User: How can a binder cover a helical surface where greasy leucine, valine and isoleucine side chains lie among charged lysines and arginines? The target is cytochrome c oxidase assembly factor 5 from Platyhelminthes, and the binder is a nanobody.

Target: MFDSKYRGICEDQKVELLLCLIKSDCCQKLRKIPRDCLKEENFPRECTIARHNFDRCRAEILDKRTRLRGKRFESD

Starting nanobody: EVQLVESGGGLVKPGGSLRLSCAASGFTFTDFIMAWFRQAPGKEREFVSAISSSGTPSYADSVKGRFTISRDNAKNSLYLQMNSLRAEDTAVYYCAAIGVADDNIGDMYWGQGTLVTVSS

Here is the predicted structure of the unmutated complex.
């Protein structure tokens, strides 16, 4: 396993997205769990901004990881 | 097996305080957002507060400034300090865990609830 320093990345954005989902009709009225509400066919429109913010944050982190890639001689 | 066990509920007069606890087991506590919800008689369940694994809290507007959420990752425990309690805070309070790791994102678990009654 690489390391746990990536745990919690974009946590604020994840929290906002998941909180939006549990307050939405998908979770409240349709009684789905947030994992099911993340699927495209179930995703509540009111949470689109929160999803975009999370996706942008994830993309920025992955871009930094790629730009900082160094030489590796150990199996990864 | 995932278990969430709430405690600390009871009867308290308006203006009083209570501290709720939730003991968690059966999962990696730091992979989950922890949250409190409540359900008053005859009403739908509503969000109260959440706290990320790193300790960042979020609150419903109705409880901001009166309730403080906290977690102790070493003890796998979640807390809700409730001050300046009002009659409208009367509800069953539920502990919840929402997965944020790649392999459990969006999974959700609930406790059985603890009753808080605010009455003069």
């Amino acid at each position: 396993m690489f390391d746990s320093k990536y745990r919690g990345i974009c946590e604020d954005q994840k929290v906002e997205l998941l909180l939006c989902l549990i307050k939405s009709d998908c979770c409240q009225k349709l009684r789905k769990i947030p994992r099911d509400c993340l699927k495209e066919e179930n995703f509540p429109r009111e949470c689109t901004i929160a999803r975009h913010n999370f996706d942008r944050c994830r993309a920025e982190i992955l871009d930094k990881r790629t730009r900082l890639r160094g030489k590796r001689f150990e199996s990864d | 097996e995932v278990q969430l066990v709430e405690s600390g509920g009871g009867l308290v007069k308006p203006g009083g305080s209570l501290r709720l606890s939730c003991a968690a087991s059966g999962f990696t506590f730091t992979d989950f957002i922890m949250a409190w919800f409540r359900q008053a008689p005859g009403k739908e369940r509503e969000f109260v507060s959440a706290i990320s694994s790193s300790g960042t809290p979020s609150y419903a507007d109705s409880v901001k400034g009166r309730f403080t959420i906290s977690r102790d990752n070493a003890k796998n425990s979640l807390y809700l300090q409730m001050n300046s309690l009002r009659a409208e805070d009367t509800a069953v309070y539920y502990c919840a865990a929402i997965g944020v790791a790649d392999d459990n994102i969006g999974d959700m678990y609930w406790g059985q609830g603890t009753l808080v009654t605010v009455s003069s």

Reply: In general, it has to shield the nonpolar groups while leaving each charge access to water or a partner. Every structure and every change in binding here is computed from a model of the interface, not measured. Numbering runs sequentially along each chain, with no antibody scheme. Each step is compared with the parent sequence, the best variant up to that point.

User: What does p.Ile105Phe do in CDR3?

Reply: Binder Ile105 only grazes target Arg35. With the substitution, predicted affinity rises, and this variant becomes the parent sequence. Phe105 lies against target Lys14, Leu18 and Leu38, probably because its ring reaches nonpolar surface that isoleucine misses. Binder Val100 trades its backbone hydrogen bond to target Lys14 for packing.

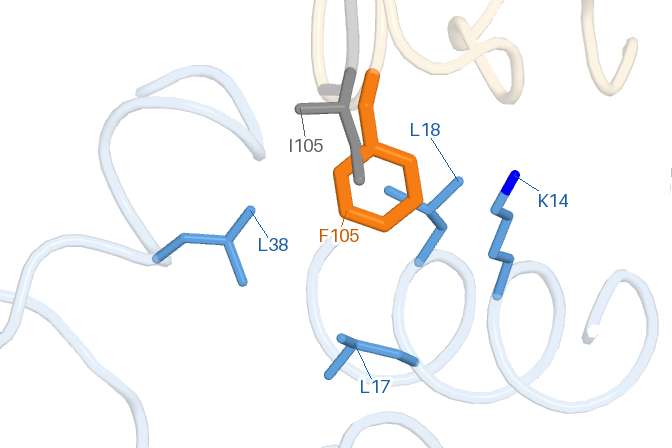
The p.Ile105Phe substitution beside target Lys14, Leu17, Leu18 and Leu38, with the old side chain gray, the new one orange and the target residues blue. Dashes in these pictures mark polar contacts in a single prediction; the discussion ignores those that don't recur across predictions.

User: What about p.Ile98Leu with p.Gly99Leu?

Reply: In CDR3, Ile98 rests on target Leu18 and Ile22, while Gly99 brushes Leu18. The pair is strongly disfavored by the calculation and is dropped. Leu98 adds target Pro34 and binder Phe105 adds target Leu17, while Leu99 still hardly meets the target. These contacts do not explain the loss.

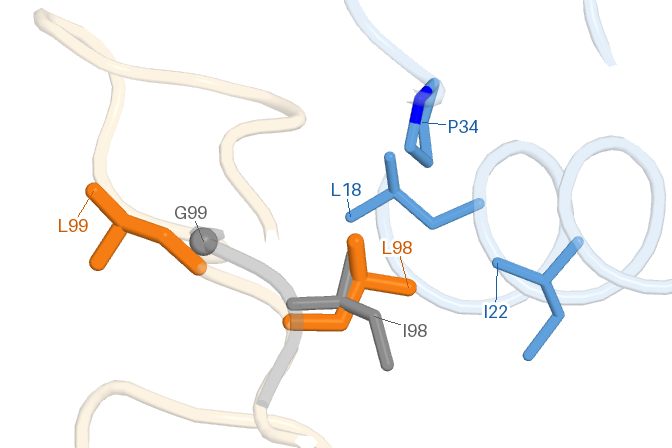
The p.Ile98Leu and p.Gly99Leu substitutions with target Leu18, Ile22 and Pro34.

User: And p.Ser54Arg with p.Gly106Trp?

Reply: Ser54 in CDR2 skims target Glu11, and Gly106 in CDR3 forms a backbone-to-backbone hydrogen bond with target Arg35. Predicted affinity falls sharply, so the parent sequence stays. Trp106 contacts target Leu17, Leu18, Arg35 and Leu38, but the hydrogen bond disappears, and binder Ile98, Val100 and Phe105 lose some packing. The indole may crowd its neighbors, though Arg54, in faint contact with target Gly8 and Glu11, could contribute.

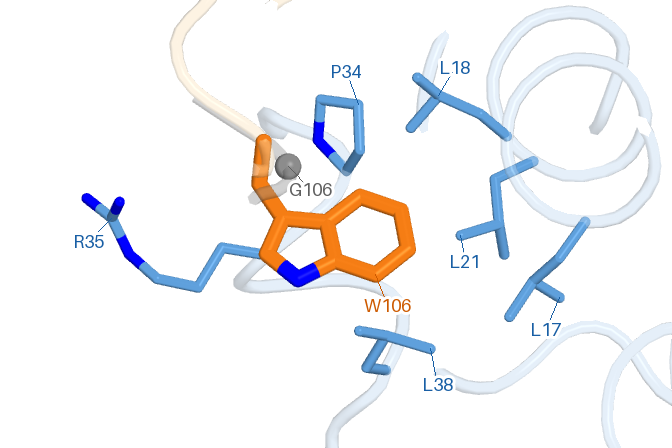
The p.Gly106Trp substitution with target Leu17, Leu18, Leu21, Pro34, Arg35 and Leu38.

User: How do p.Ile33Thr and p.Phe105Leu fare together?

Reply: Ile33 in CDR1 touches target Val15 and Leu18, and Phe105 covers target Lys14, Leu18 and Leu38. This step is predicted to impair binding and is not kept. Thr33 retains only Val15, whereas Leu105 keeps the ring's partners, and several framework and CDR2 contacts shift. Both replacements are smaller, so less buried nonpolar surface is a plausible cause.

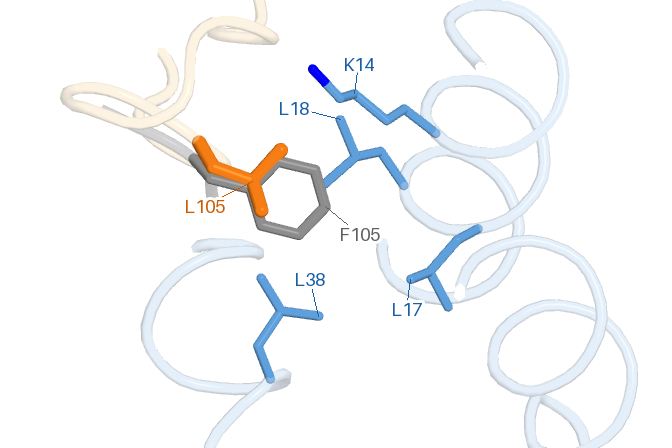
The p.Phe105Leu substitution with target Lys14, Leu17, Leu18 and Leu38.

User: What does p.Ile98Leu do alone?

Reply: Binder Ile98 bridges target Leu18 and Ile22. Predicted binding is reduced, and isoleucine stays. Leu98 keeps Ile22 but loses Leu18, suggesting that the position of the side chain's branch matters. The loss is larger when p.Gly99Leu accompanies it, which implies an added cost from leucine at 99.

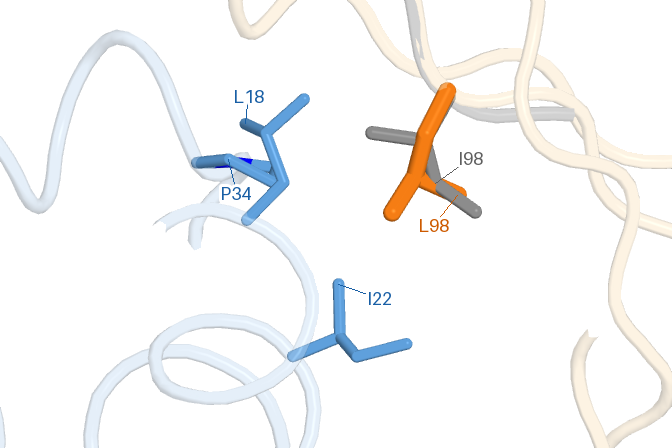
The p.Ile98Leu substitution with target Leu18, Ile22 and Pro34.

User: What happens with p.Asp103Arg and p.Asn104His?

Reply: Neither original CDR3 residue has a stable contact with the target. The pair is favored by the calculation, and both substitutions enter the parent sequence. Arg103 and His104 merely brush target Arg35, which explains little. Elsewhere, binder Ile33 gains target Leu19 and binder Ser58 hydrogen-bonds to target Lys23, while binder Ser52 loses its packing against target Val15. The benefit may be indirect, and it cannot be assigned to either substitution.

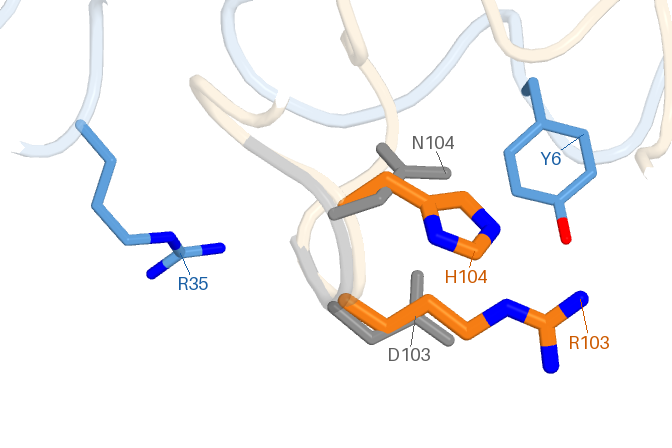
The p.Asp103Arg and p.Asn104His substitutions with target Tyr6 and Arg35.

User: How about p.Phe105Tyr with p.Met108Gln?

Reply: Binder Phe105 now has a backbone hydrogen bond to target Arg35 besides its packing. Met108, also in CDR3, lies against target Ile22, Ile33 and Pro34. Predicted binding is greatly reduced, and neither change is retained. Tyr105 preserves phenylalanine's contacts, but Gln108 loses Ile22, and framework Phe47 loses a backbone hydrogen bond to target Gln28. Both substitutions bring polar groups onto greasy surface, where shedding water is probably costly.

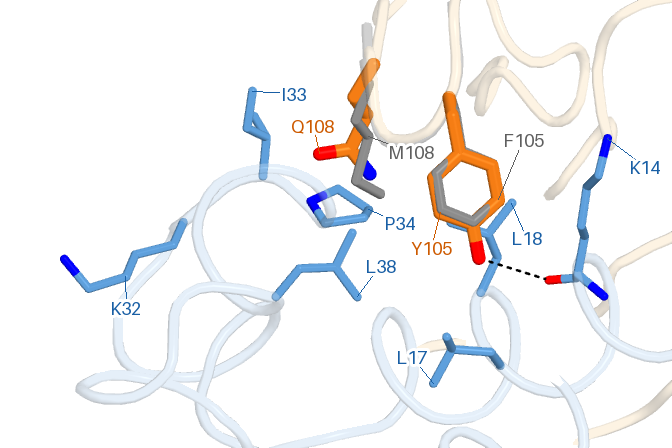
The p.Phe105Tyr and p.Met108Gln substitutions with target Lys14, Leu18, Ile33, Pro34 and Leu38.

User: And p.Gly99Ile with p.Met108Tyr?

Reply: Binder Gly99 just reaches target Leu18, while Met108 spans target Ile22, Ile33 and Pro34. The calculation strongly disfavors this pair, leaving the parent sequence in place. Tyr108 holds only Pro34, Ile99 gains nothing, and binder Val100 loses target Leu18. A new salt bridge from framework Glu44 to target Arg31 apparently cannot offset the poorer nonpolar fit.

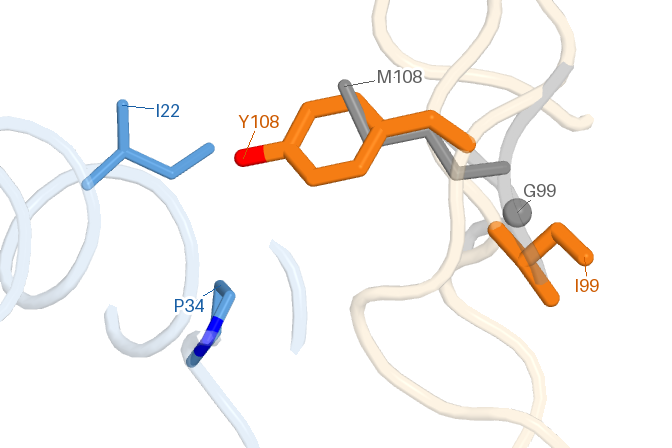
The p.Met108Tyr and p.Gly99Ile substitutions with target Ile22 and Pro34, the old binder overlaid on the new pose.

User: What does p.Phe105Pro do?

Reply: The binder's ring sits on target Lys14, Leu18 and Leu38, with its backbone bonded to Arg35. Predicted affinity falls steeply, so phenylalanine remains. Pro105 scarcely reaches Arg35 and Leu38, the hydrogen bond is gone, and binder Ile33, Phe47 and Ser58 lose contacts too. Proline probably both vacates the patch and constrains the loop.

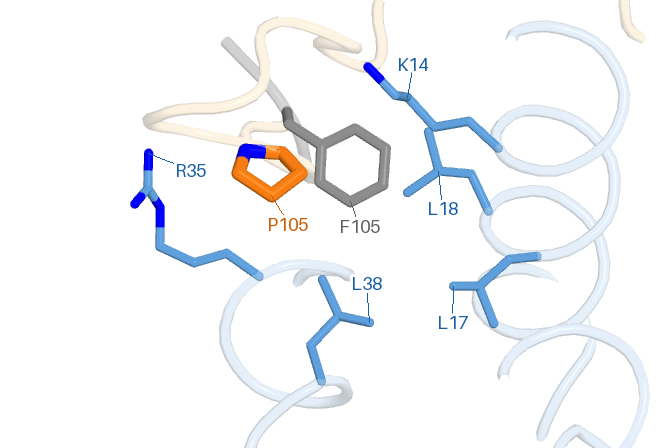
The p.Phe105Pro substitution with target Lys14, Leu17, Leu18, Arg35 and Leu38.

User: What about p.Phe105Met with p.Gly106Met?

Reply: Both original binder residues bond to target Arg35 through their backbones, and Phe105 covers target Lys14, Leu18 and Leu38. The step is predicted to impair binding severely and is set aside. Met105 touches target Lys14 and Phe54, while Met106 spreads over target Leu17, Leu18, Leu21, Pro34, Arg35 and Leu38. Both hydrogen bonds vanish, suggesting that the loop sits differently to accommodate the new side chains.

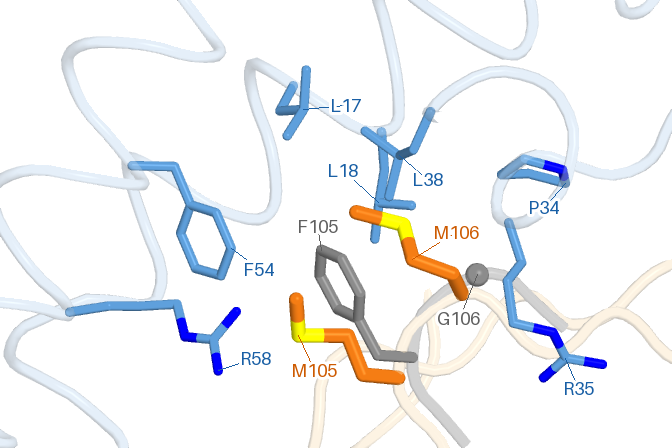
The p.Gly106Met and p.Phe105Met substitutions with target Leu17, Leu18, Pro34, Arg35, Leu38 and Phe54.

User: How do p.Ile33Val and p.Asp107Leu fare?

Reply: Binder Ile33 contacts target Val15, Leu18 and Leu19, and Asp107 in CDR3 forms a salt bridge with target Arg35. Predicted affinity falls, and the parent sequence stands. Val33 reaches only Val15, while Leu107 leans on Arg35 without pairing its charge. Either loss could account for the result.

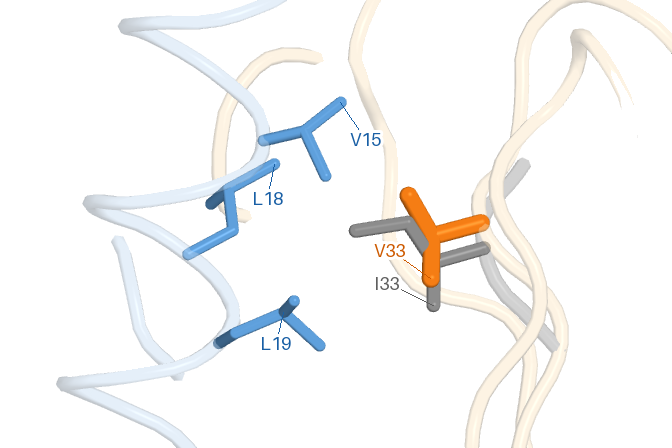
The p.Ile33Val substitution with target Val15, Leu18 and Leu19.

User: And p.Asp31Leu in CDR1?

Reply: Binder Asp31 pairs with target Arg7 in the starting model but has no persistent contact in the current parent sequence. Predicted binding is essentially unchanged, and aspartate stays. Leu31 finds no partner either, so this position seems to contribute little.

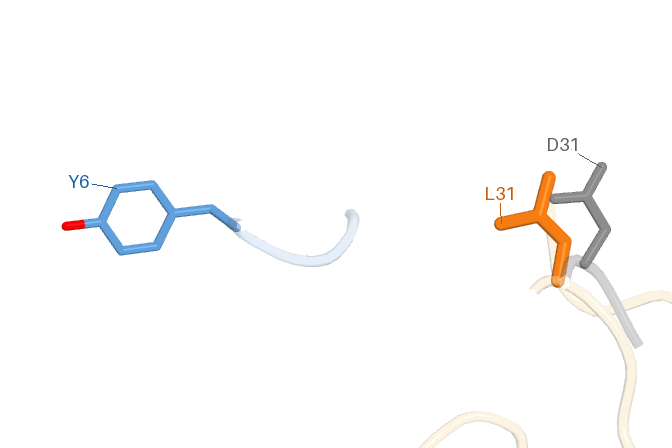
The p.Asp31Leu substitution with target Tyr6.

User: What does p.Asp102Glu do?

Reply: Asp102 in CDR3 makes a salt bridge with target Lys14. Predicted affinity holds about level, so the substitution is not adopted. Glu102 makes the same bridge, which apparently tolerates the extra methylene group.

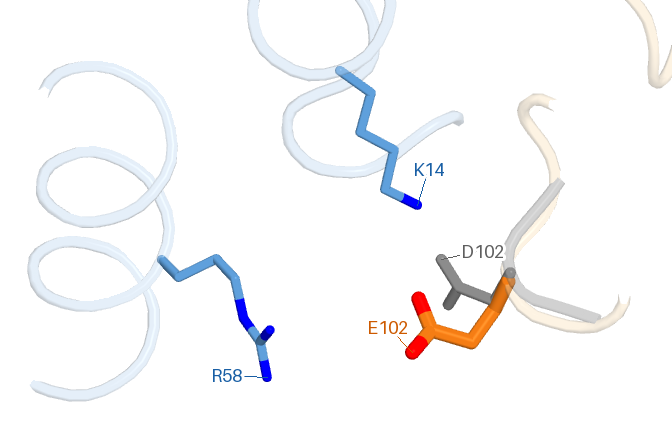
The p.Asp102Glu substitution with target Lys14 and Arg58.

User: How about p.Phe105Trp?

Reply: Binder Phe105 engages target Lys14, Leu18 and Leu38 with its ring, and Arg35 with its backbone. Tryptophan is disfavored by the calculation and is not carried forward. It keeps all those contacts and adds target Leu17, so the contacts alone give no explanation. The larger ring may fit less comfortably.

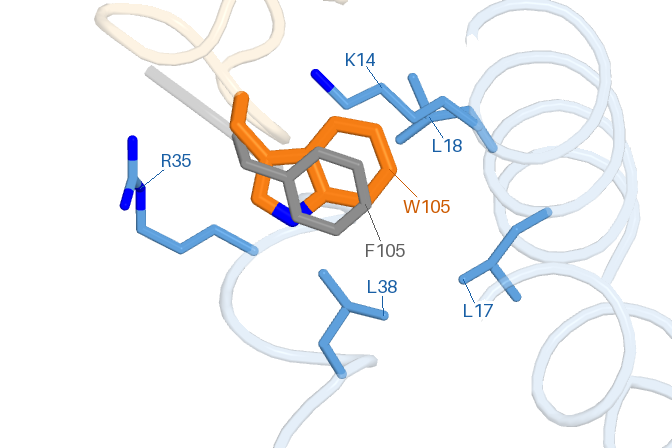
The p.Phe105Trp substitution with target Lys14, Leu17, Leu18, Arg35 and Leu38.

User: What happens with p.Asp31Glu and p.Ser52Gly?

Reply: Binder Asp31 has no lasting partner, and Ser52 in CDR2 only skims target Val15. Predicted binding is about the same, and the parent sequence is retained. Neither new residue holds a target contact, consistent with both lying at the margin of the interface.

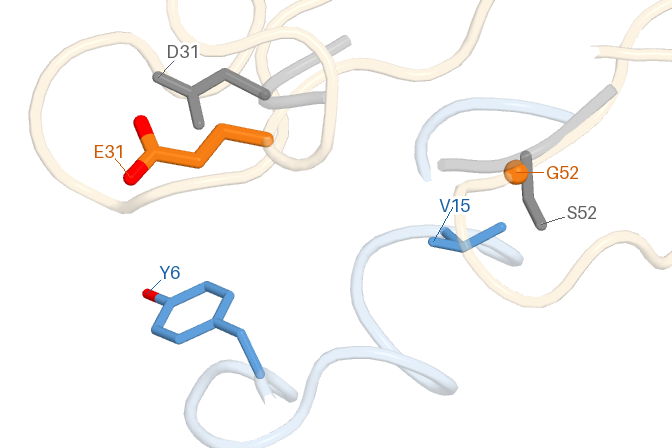
The p.Asp31Glu and p.Ser52Gly substitutions with target Tyr6 and Val15.

User: And p.Ile33Leu with p.Ser58Asp?

Reply: Binder Ile33 rests on target Val15, Leu18 and Leu19, while Ser58 in CDR2 hydrogen-bonds to target Lys23. The pair is predicted to improve binding and joins the parent sequence. Leu33 keeps only Leu19, and Asp58 forms a salt bridge with Lys23. Charge pairing may outweigh the reduced packing, but no variant separates the two effects.

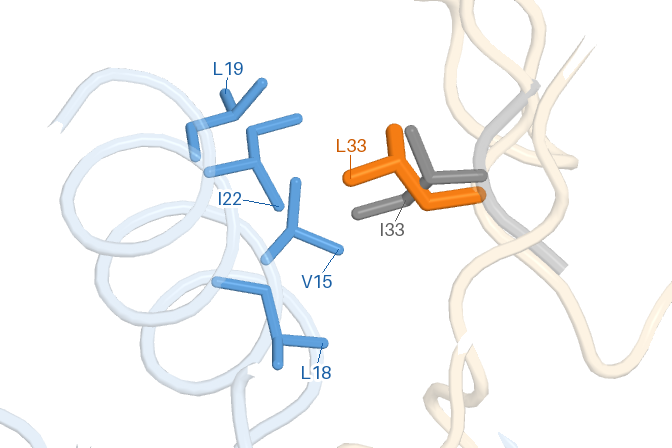
The p.Ile33Leu substitution with target Val15, Leu18, Leu19 and Ile22.

User: What about p.Leu33Ile with p.Gly106Phe?

Reply: Binder Leu33 touches target Leu19, and Gly106 has its backbone bond to target Arg35. Predicted affinity falls a long way, and neither substitution is kept. Binder Ile33 contacts target Val15 and Leu18. Phe106 preserves the bond and meets target Lys14, Leu17, Leu18, Leu21, Pro34, Arg35 and Leu38. However, binder Val100 loses target Val15 and Leu18, and binder Ser53 loses its hydrogen bond to target Glu11. Bulk at 106 may disturb how the binder sits even when the backbone bond survives.

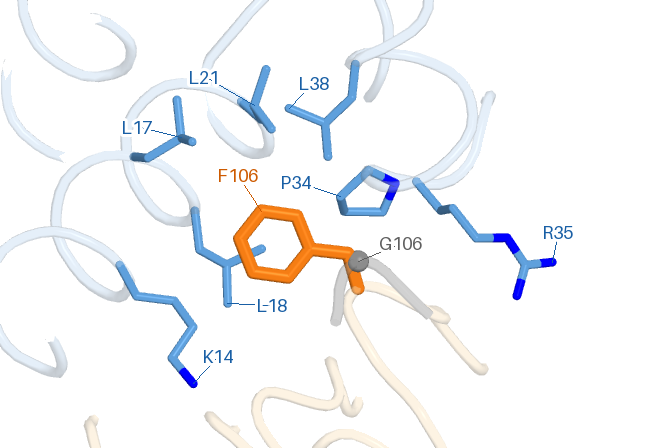
The p.Gly106Phe substitution with target Lys14, Leu17, Leu18, Leu21, Pro34, Arg35 and Leu38.

User: Which variant ranks highest overall?

Reply: It is the one carrying p.Ile33Leu, p.Ser58Asp, p.Asp103Arg, p.Asn104His and p.Ile105Phe. Its predicted binding is greatly improved over the start, and its interface is modelled with confidence.

Its sequence is: EVQLVESGGGLVKPGGSLRLSCAASGFTFTDFLMAWFRQAPGKEREFVSAISSSGTPDYADSVKGRFTISRDNAKNSLYLQMNSLRAEDTAVYYCAAIGVADRHFGDMYWGQGTLVTVSS

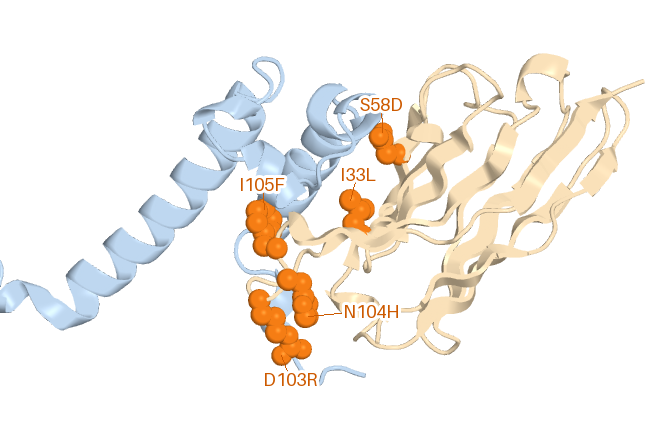
The whole final complex, with the target pale blue, the binder pale orange and the side chains that differ from the start as orange spheres.

User: So what does this target want from a binder?

Reply: The predictions favor a closely fitted nonpolar center, supplied mostly by CDR3. Binder Phe105 covers target Lys14, Leu18 and Leu38, and phenylalanine outranks isoleucine, proline and tryptophan in direct comparisons. Branched binder Ile98 and Val100 share target Leu18, while flexible Met108 and framework Phe37 and Phe47 gather around target Ile22. Binder position 33 appears to suit leucine or isoleucine.

Around that center, the favored design sets acids against the target's bases: binder Asp58 with Lys23, Asp107 with Arg35, and aspartate or glutamate at 102 with Lys14. The binder's backbone at 105 and 106 also bonds to target Arg35, while binder position 31 tolerates change.

The calculations argue for keeping glycine at binder positions 99 and 106, and against glutamine or tyrosine at 108, smaller residues at 33 and removing the charge at 107, although all that evidence comes from paired substitutions. They also warn against adding bulk simply to touch more of the target, since extra contacts here often accompany lower predicted affinity.